Mutations in a minibinder designed against stage II sporulation protein E

The target is stage II sporulation protein E from Actinomycetes, possibly a single domain of the full protein. The modelled binding site spans several β-strands and the helices and loops beside them, and combines nonpolar surface with clusters of aspartates.

Target sequence: MTGAGPGQLLSWLNIVAHHLTGAVTATAVCALYDPDRRVLRWARAGHLPPVVVRGAEASPLPLVKGLLLGAVPEAVYEEAEVQFAPDDTLLMYTDGLIERRDRSVEESLTHLLTTARSAPKTLDQQLDRLLTYSRSDTDDDTCIVGIRVA

Starting design, a 92-residue minibinder: NDEDYYVVYKDDNFYVVGGPAEINPEIAGVEVAVRSVNAKHKPVAVEFAKATKKLIEENFPPDTVLFFMAEIEDEDDDDDEKAPVSIIKEPQ

Co-folded model of the target and the binder:
């Protein structure tokens, strides 16, 4: 019944993070999807932008304002809308997929985009490929979520 | 309509629990897959996940198609600020 959006959720969670047991910061991404319009409303808190794969192309979503949760009490969490088409794939991922000691974050993101462009036929195959070729350090937990539009 | 939240798994830092692990593609209009390795559990991540679930349930309609992913940073890390994101130019 409310008109809450992903930015508002992150704003509430920013306050929650300040009050959790121990000082806590978190990265986050939140997205609401309207399947009738194939439109995604999304916001982030410190998280690297999700990647969209369309045909043979892969690109990150444009950055919007959003500081780490728990860092600044008055932080603003901007929302953006993205229009999808059938067979577009959204990839959400944790830092473990990207973070490496032998590369900059920028270099690792470029590698991720290159790997994602060679999309296999199924979503499961695409995620397995990304895990295999990301070559993240073994210390970090890694999570990838793939969402393919019908 | 049953309540459909997409659960994004992140063991050590954060879990969001709000709907079925599997998505009905005919209703949600999407196929979803998840891969996770080296997952660990932290009590503060459970506390955060419970707060997140409550906020989602209280403020979003039950048929909302929502994706959420979060990663808790430990306070004792030397880099407890925007370090990973600070390498990428941030908009104001």
């Amino acid at each position: 019944m409310t008109g809450a959006g992903p930015g508002q959720l992150l704003s509430w969670l920013n306050i929650v993070a300040h009050h959790l047991t121990g000082a806590v910061t978190a990265t986050a991404v939140c997205a609401l999807y309207d399947p009738d319009r194939r439109v995604l409303r999304w916001a982030r808190a410190g998280h690297l932008p999700p990647v969209v794969v369309r045909g043979a192309e892969a690109s990150p979503l444009p950055l919007v304002k959003g500081l780490l949760l728990g860092a600044v009490p008055e932080a603003v969490y901007e929302e953006a809308e993205v229009q999808f088409a059938p067979d577009d794939t959204l990839l959400m991922y944790t830092d473990g997929l990207i973070e490496r000691r032998d590369r900059s974050v920028e270099e690792s993101l470029t590698h991720l985009l290159t790997t994602a462009r060679s999309a296999p036929k199924t979503l499961d195959q695409q995620l397995d490929r990304l895990l295999t070729y990301s070559r993240s350090d073994t210390d970090d937990d890694t999570c990838i979520v793939g969402i393919r539009v019908a | 309509n049953d309540e459909d939240y997409y659960v994004v798994y992140k063991d050590d830092n954060f879990y969001v629990v709000g709907g079925p692990a599997e998505i009905n593609p005919e209703i949600a209009g999407v196929e979803v897959a998840v891969r996770s390795v080296n997952a660990k559990h932290k009590p503060v991540a459970v506390e955060f996940a419970k707060a997140t679930k409550k906020l989602i349930e209280e403020n979003f309609p039950p048929d909302t198609v929502l994706f959420f992913m979060a990663e808790i940073e430990d306070e004792d890390d030397d880099d407890d600020e925007k370090a990973p994101v600070s390498i990428i130019k941030e908009p104001q």

In the starting model, binder strands 4 and 5 pair with target strands through backbone hydrogen bonds, while binder helix 1 lies against target Leu9, Trp12, Leu13, Val16 and Leu20. All structures and binding outcomes described here are computational predictions, not measurements. Every mutation is in the binder, and each candidate is compared with the parent sequence, the best design up to that point.

The R35K candidate is predicted to bind about as tightly as the parent sequence. In strand 4, arginine forms salt bridges with target Asp124 and Asp128, lies against Leu127 and Leu131, and makes a backbone hydrogen bond with Ile144. Lysine retains these interactions, suggesting that either long, positive side chain suits this acidic patch. The mutation is not kept.

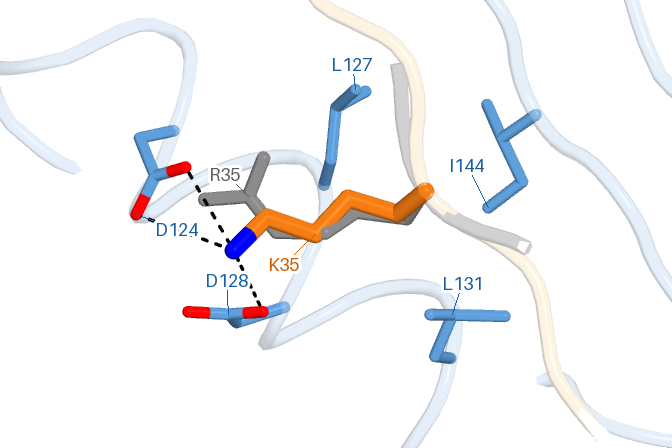
R35K beside target Asp124, Leu127, Asp128, Leu131 and Ile144, with the old side chain in gray, the new one in orange and target residues in blue. Each close-up shows one of several predicted models, with close polar atoms joined by dashes; some don't hold up in repeat predictions, and the text doesn't count them.

E75A leaves predicted affinity essentially unchanged. This loop glutamate only grazes target Ala23 and Val24, and alanine makes no lasting contact, so the side chain probably contributes little. The parent sequence stands.

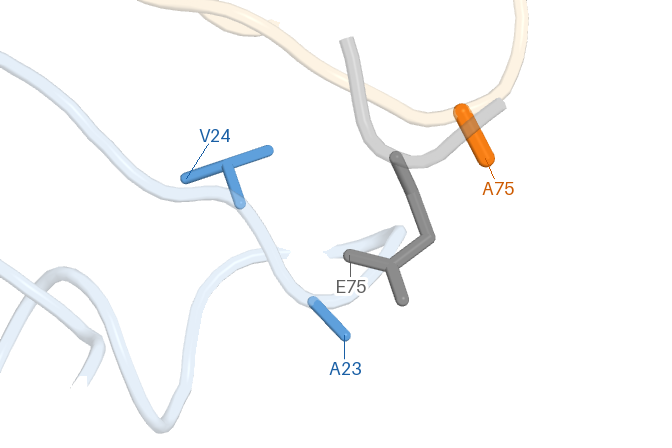
E75A with target Ala23 and Val24.

E81R ranks level with the parent sequence and is not adopted. Binder Glu81 lies in a loop without a persistent target partner. Arginine brushes target Asp140, but despite their opposite charges no salt bridge appears.

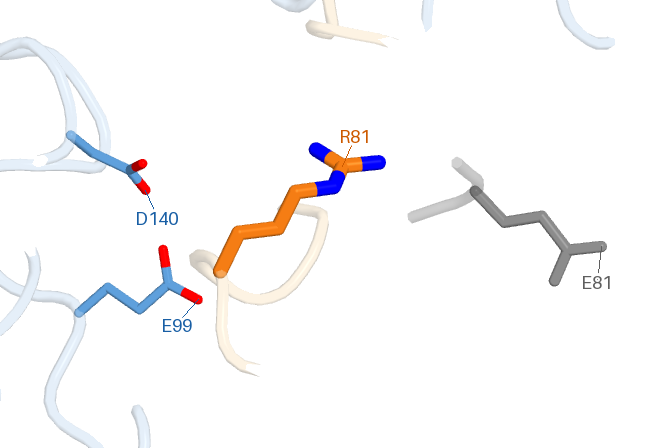
E81R with target Glu99 and Asp140, the old binder superimposed on the new pose.

L55Q/F60I is predicted to weaken binding. In helix 1, leucine touches target Leu9, Trp12 and Leu13, whereas polar glutamine loses Leu9. In the following loop, phenylalanine covers target Ala4, Gly5, Leu9 and Leu32, but the smaller isoleucine reaches only Leu32. Binder Ile56 also loses contact with target Leu9. Poorer burial of this nonpolar patch is a plausible cause, although the two effects cannot be separated. Both mutations are discarded.

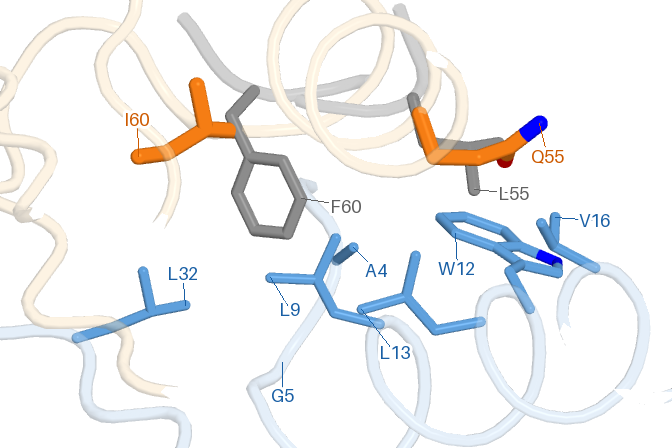
L55Q/F60I with target Ala4, Gly5, Leu9, Trp12, Leu13, Val16 and Leu32.

For V65T/F68Y, both in strand 5, predicted affinity is about the same. Threonine preserves valine's backbone pairing and side-chain contact with target Tyr33. Tyrosine stays against target Leu13 but gives up phenylalanine's contacts with Ala28 and Cys30. New contacts elsewhere, such as binder Phe48 with target Ala17, may offset the loss. Neither mutation is retained.

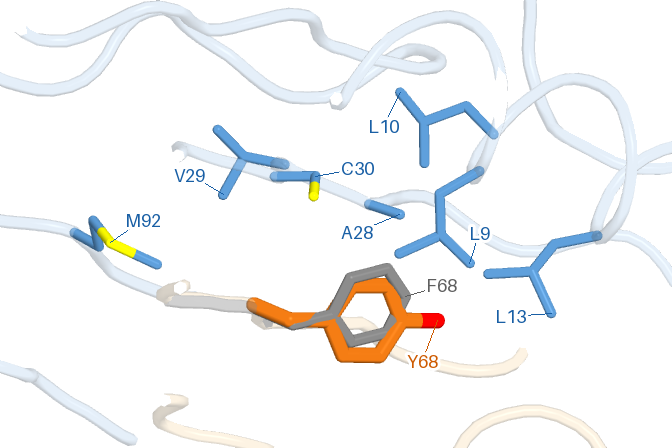
The F68Y mutation with target Leu9, Leu10, Leu13, Ala28, Val29, Cys30 and Met92.

F60Y is expected to have little effect on affinity. The ring still lies against target Ala4, Leu9 and Leu32, and tyrosine adds contact with Gly3 and hydrogen bonds to the backbone of Ala4 and Gly5. These bonds may merely repay the cost of taking polar groups out of water. The parent sequence keeps its phenylalanine.

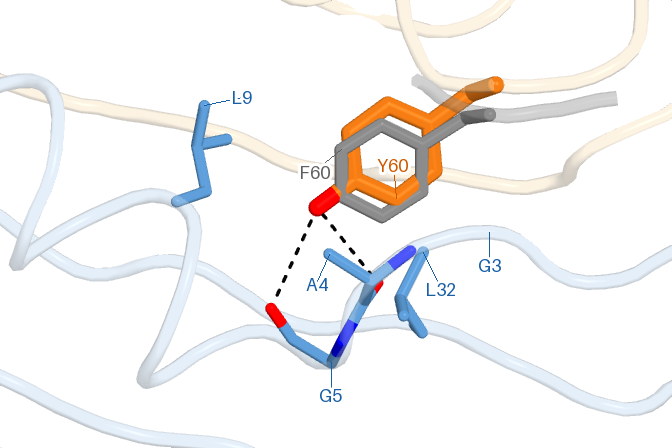
F60Y with target Gly3, Ala4, Gly5, Leu9 and Leu32.

E31D/E81Q ranks neither better nor worse. In strand 4, the shorter aspartate maintains the backbone bond with target Arg148, while giving up both contact with Leu123 and an unfavorable proximity to Asp124. The two changes could cancel. Glutamine at binder position 81, like glutamate, finds no stable partner. The pair is set aside.

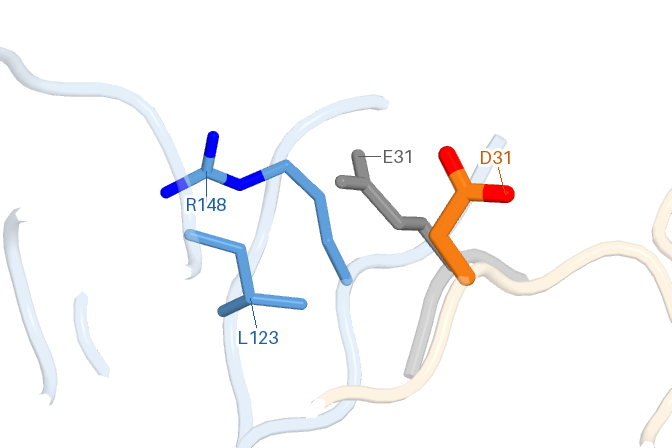
The E31D mutation with target Leu123 and Arg148.

With Y9L, predicted binding stays much as it was. Neither tyrosine nor leucine at this strand 1 position engages the target consistently, which probably explains the indifference. The mutation is dropped.

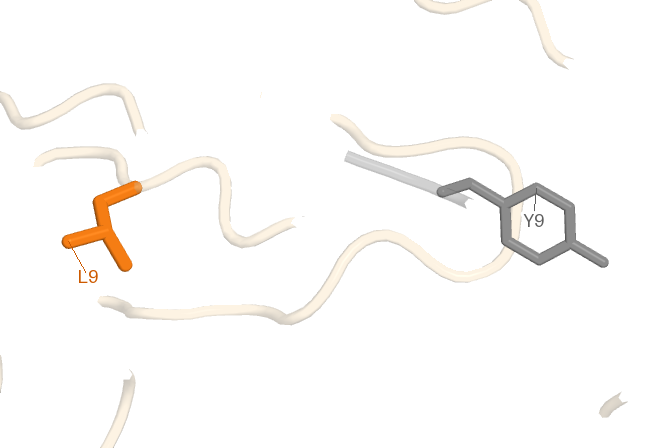
Y9L, with the old binder superimposed on the new pose and no target residue near enough to be drawn.

K89R likewise ranks alongside the parent sequence. It exchanges one positive side chain for another in strand 6, and neither holds a target contact. The starting design remains the parent sequence.

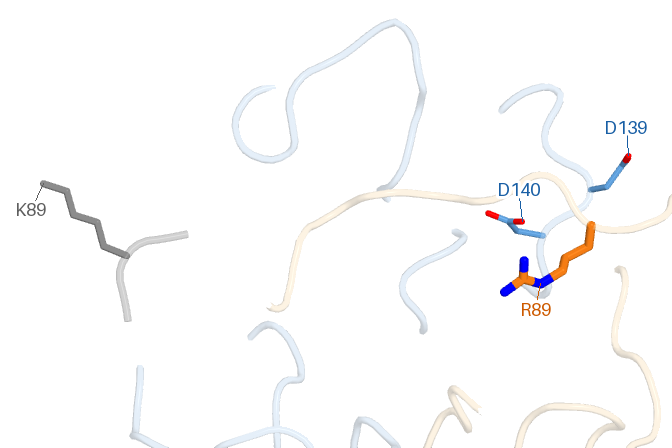
K89R with target Asp139 and Asp140, the old binder superimposed on the new pose.

A51L/E71L produces no appreciable change in predicted affinity. In helix 1, leucine meets target Val16 just as alanine does. In strand 5, replacing glutamate with leucine removes a negative charge near target Asp95 and Asp141 and adds contact with Thr94, but sacrifices a hydrogen bond to the Asp95 backbone. Pairing with target Thr27 persists. Gains and losses may balance, and the candidate is not taken further.

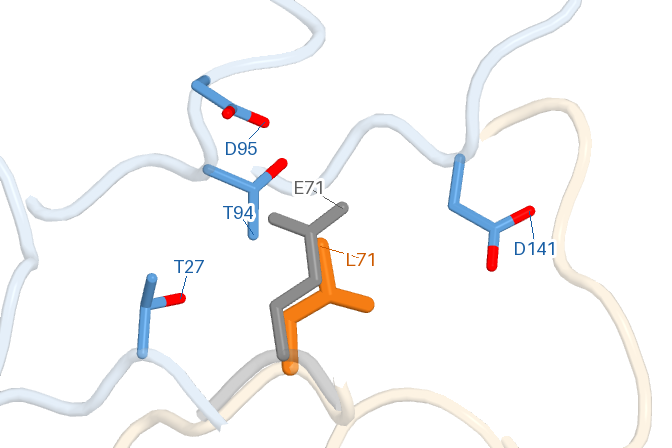
The E71L mutation with target Thr27, Thr94, Asp95 and Asp141.

M69Q/S86T is predicted to bind more tightly. In strand 5, methionine pairs with the backbone of target Val29 and rests against Met92, Tyr93, Thr94 and Val145. Glutamine retains all but the Val145 contact and adds hydrogen bonds to target His47 and the backbone of Met92 and Tyr93. Its amide thus appears to satisfy polar groups that methionine leaves unpaired. In strand 6, threonine lightly touches target Cys143 and Val145, where serine has no regular contact. The contacts suggest a larger role for glutamine, but neither mutation is tested alone. This candidate becomes the parent sequence.

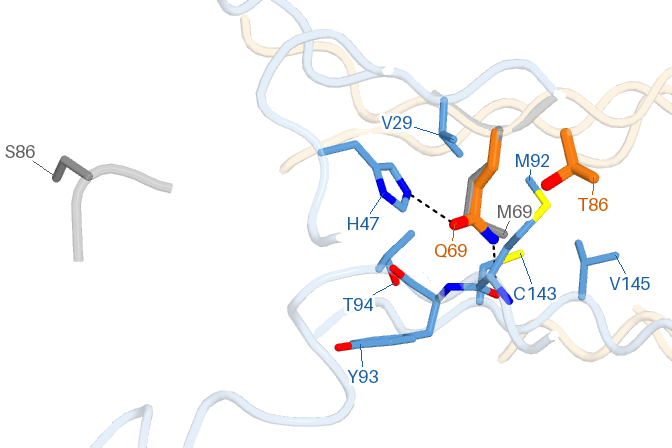
M69Q/S86T with target Val29, His47, Met92, Tyr93, Thr94, Cys143 and Val145.

P84L is expected to enhance affinity relative to this new parent sequence. Proline in strand 6 only skims target Asp141, whereas leucine settles against Thr94, Asp141 and Thr142. The longer nonpolar side chain probably fills space left open by proline. The gain comes despite lost hydrogen bonds from the binder Lys40 backbone to target Asp141 and from binder Gln69 to the target Met92 backbone. P84L joins M69Q/S86T in the parent sequence.

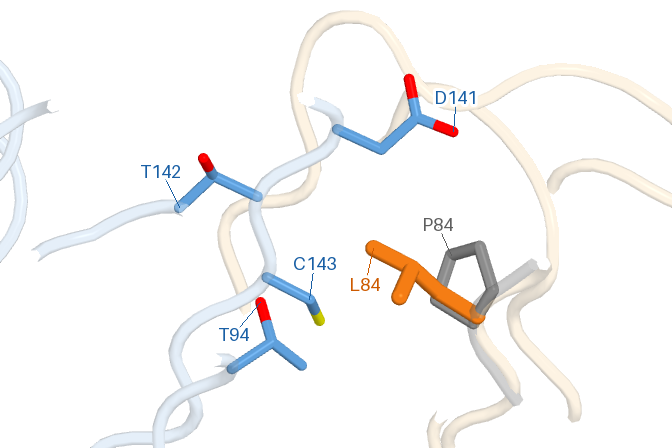
P84L with target Thr94, Asp141, Thr142 and Cys143.

A33I is predicted to neither strengthen nor weaken binding. Alanine in strand 4 already touches target Leu123 and Leu127 and pairs with the Gly146 backbone. Isoleucine also reaches target Asp124, but binder Asn24 loses its hydrogen bond to that residue, possibly cancelling any benefit. Alanine is retained.

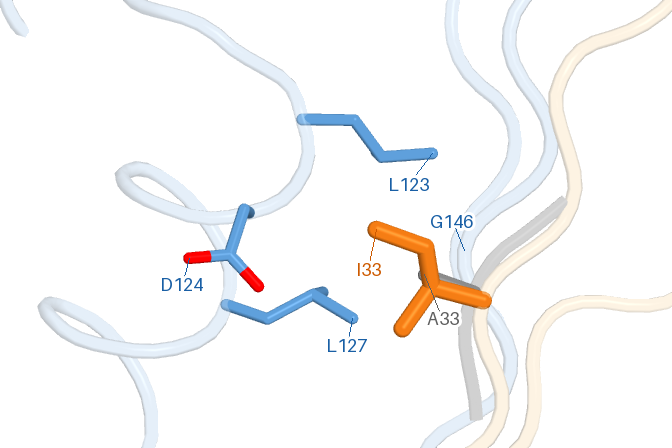
A33I with target Leu123, Asp124, Leu127 and Gly146.

Predicted affinity for S36Q is similar to that of the parent sequence. Serine and glutamine both contact target Cys143 from strand 4, and the longer side chain finds no additional partner. Binder Gln69 regains its bond to the target Met92 backbone without evident benefit. The mutation is not carried forward.

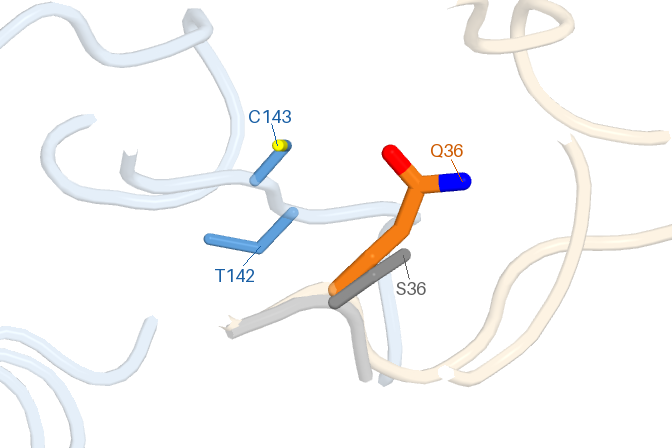
S36Q with target Thr142 and Cys143.

E73Y also ranks about the same and is left out. Both glutamate and tyrosine in strand 5 bind target Thr25 through the backbone, an interaction that probably depends little on the side chain.

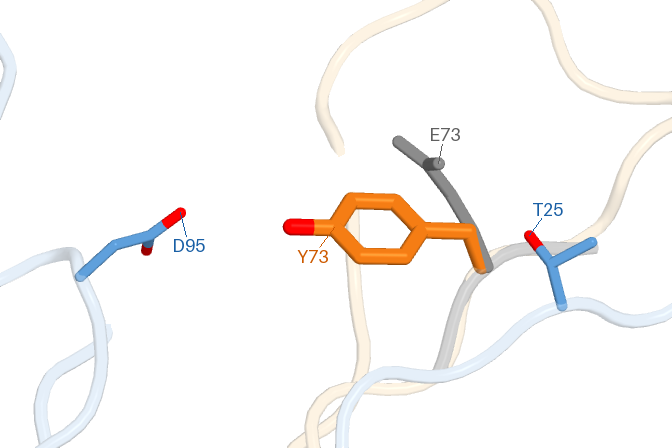
E73Y with target Thr25 and Asp95.

The best design overall carries M69Q/P84L/S86T. It ranks far better than the starting design, and its interface is predicted with confidence.

Final sequence: NDEDYYVVYKDDNFYVVGGPAEINPEIAGVEVAVRSVNAKHKPVAVEFAKATKKLIEENFPPDTVLFFQAEIEDEDDDDDEKALVTIIKEPQ

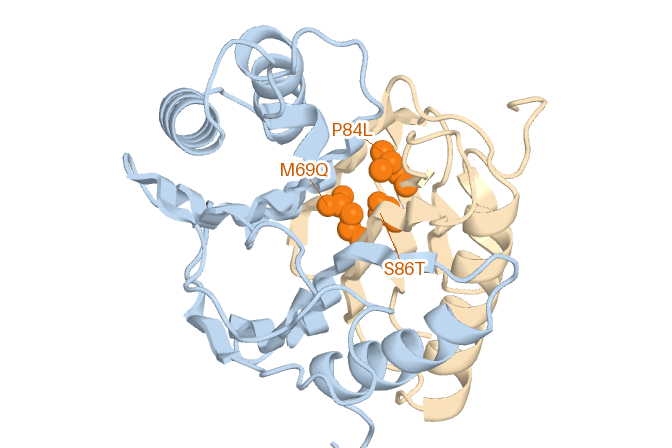
The final complex, with the target in pale blue, the binder in pale orange and side chains that differ from the start as orange spheres.

For this target, the predictions favor a binder that preserves backbone pairing along strands 4 and 5 and covers the nonpolar patch around target Leu9, Trp12, Leu13 and Leu32. Binder Phe48, Leu55 and Phe68 provide that cover, together with phenylalanine or tyrosine at position 60. Combining a polar residue at binder position 55 with a smaller one at 60 is best avoided. Arginine or lysine at binder position 35 suits target Asp124 and Asp128. The predicted gains lie around target Thr94: binder Gln69, introduced together with Thr86, supplies hydrogen bonds to target His47 and the Tyr93 backbone, while binder Leu84 adds nonpolar bulk against target Thr94, Asp141 and Thr142. Little predicted benefit comes from the larger side chains tried at binder positions 33, 36 and 73, or from the substitutions at 9, 75, 81 and 89, which have scant contact with the target.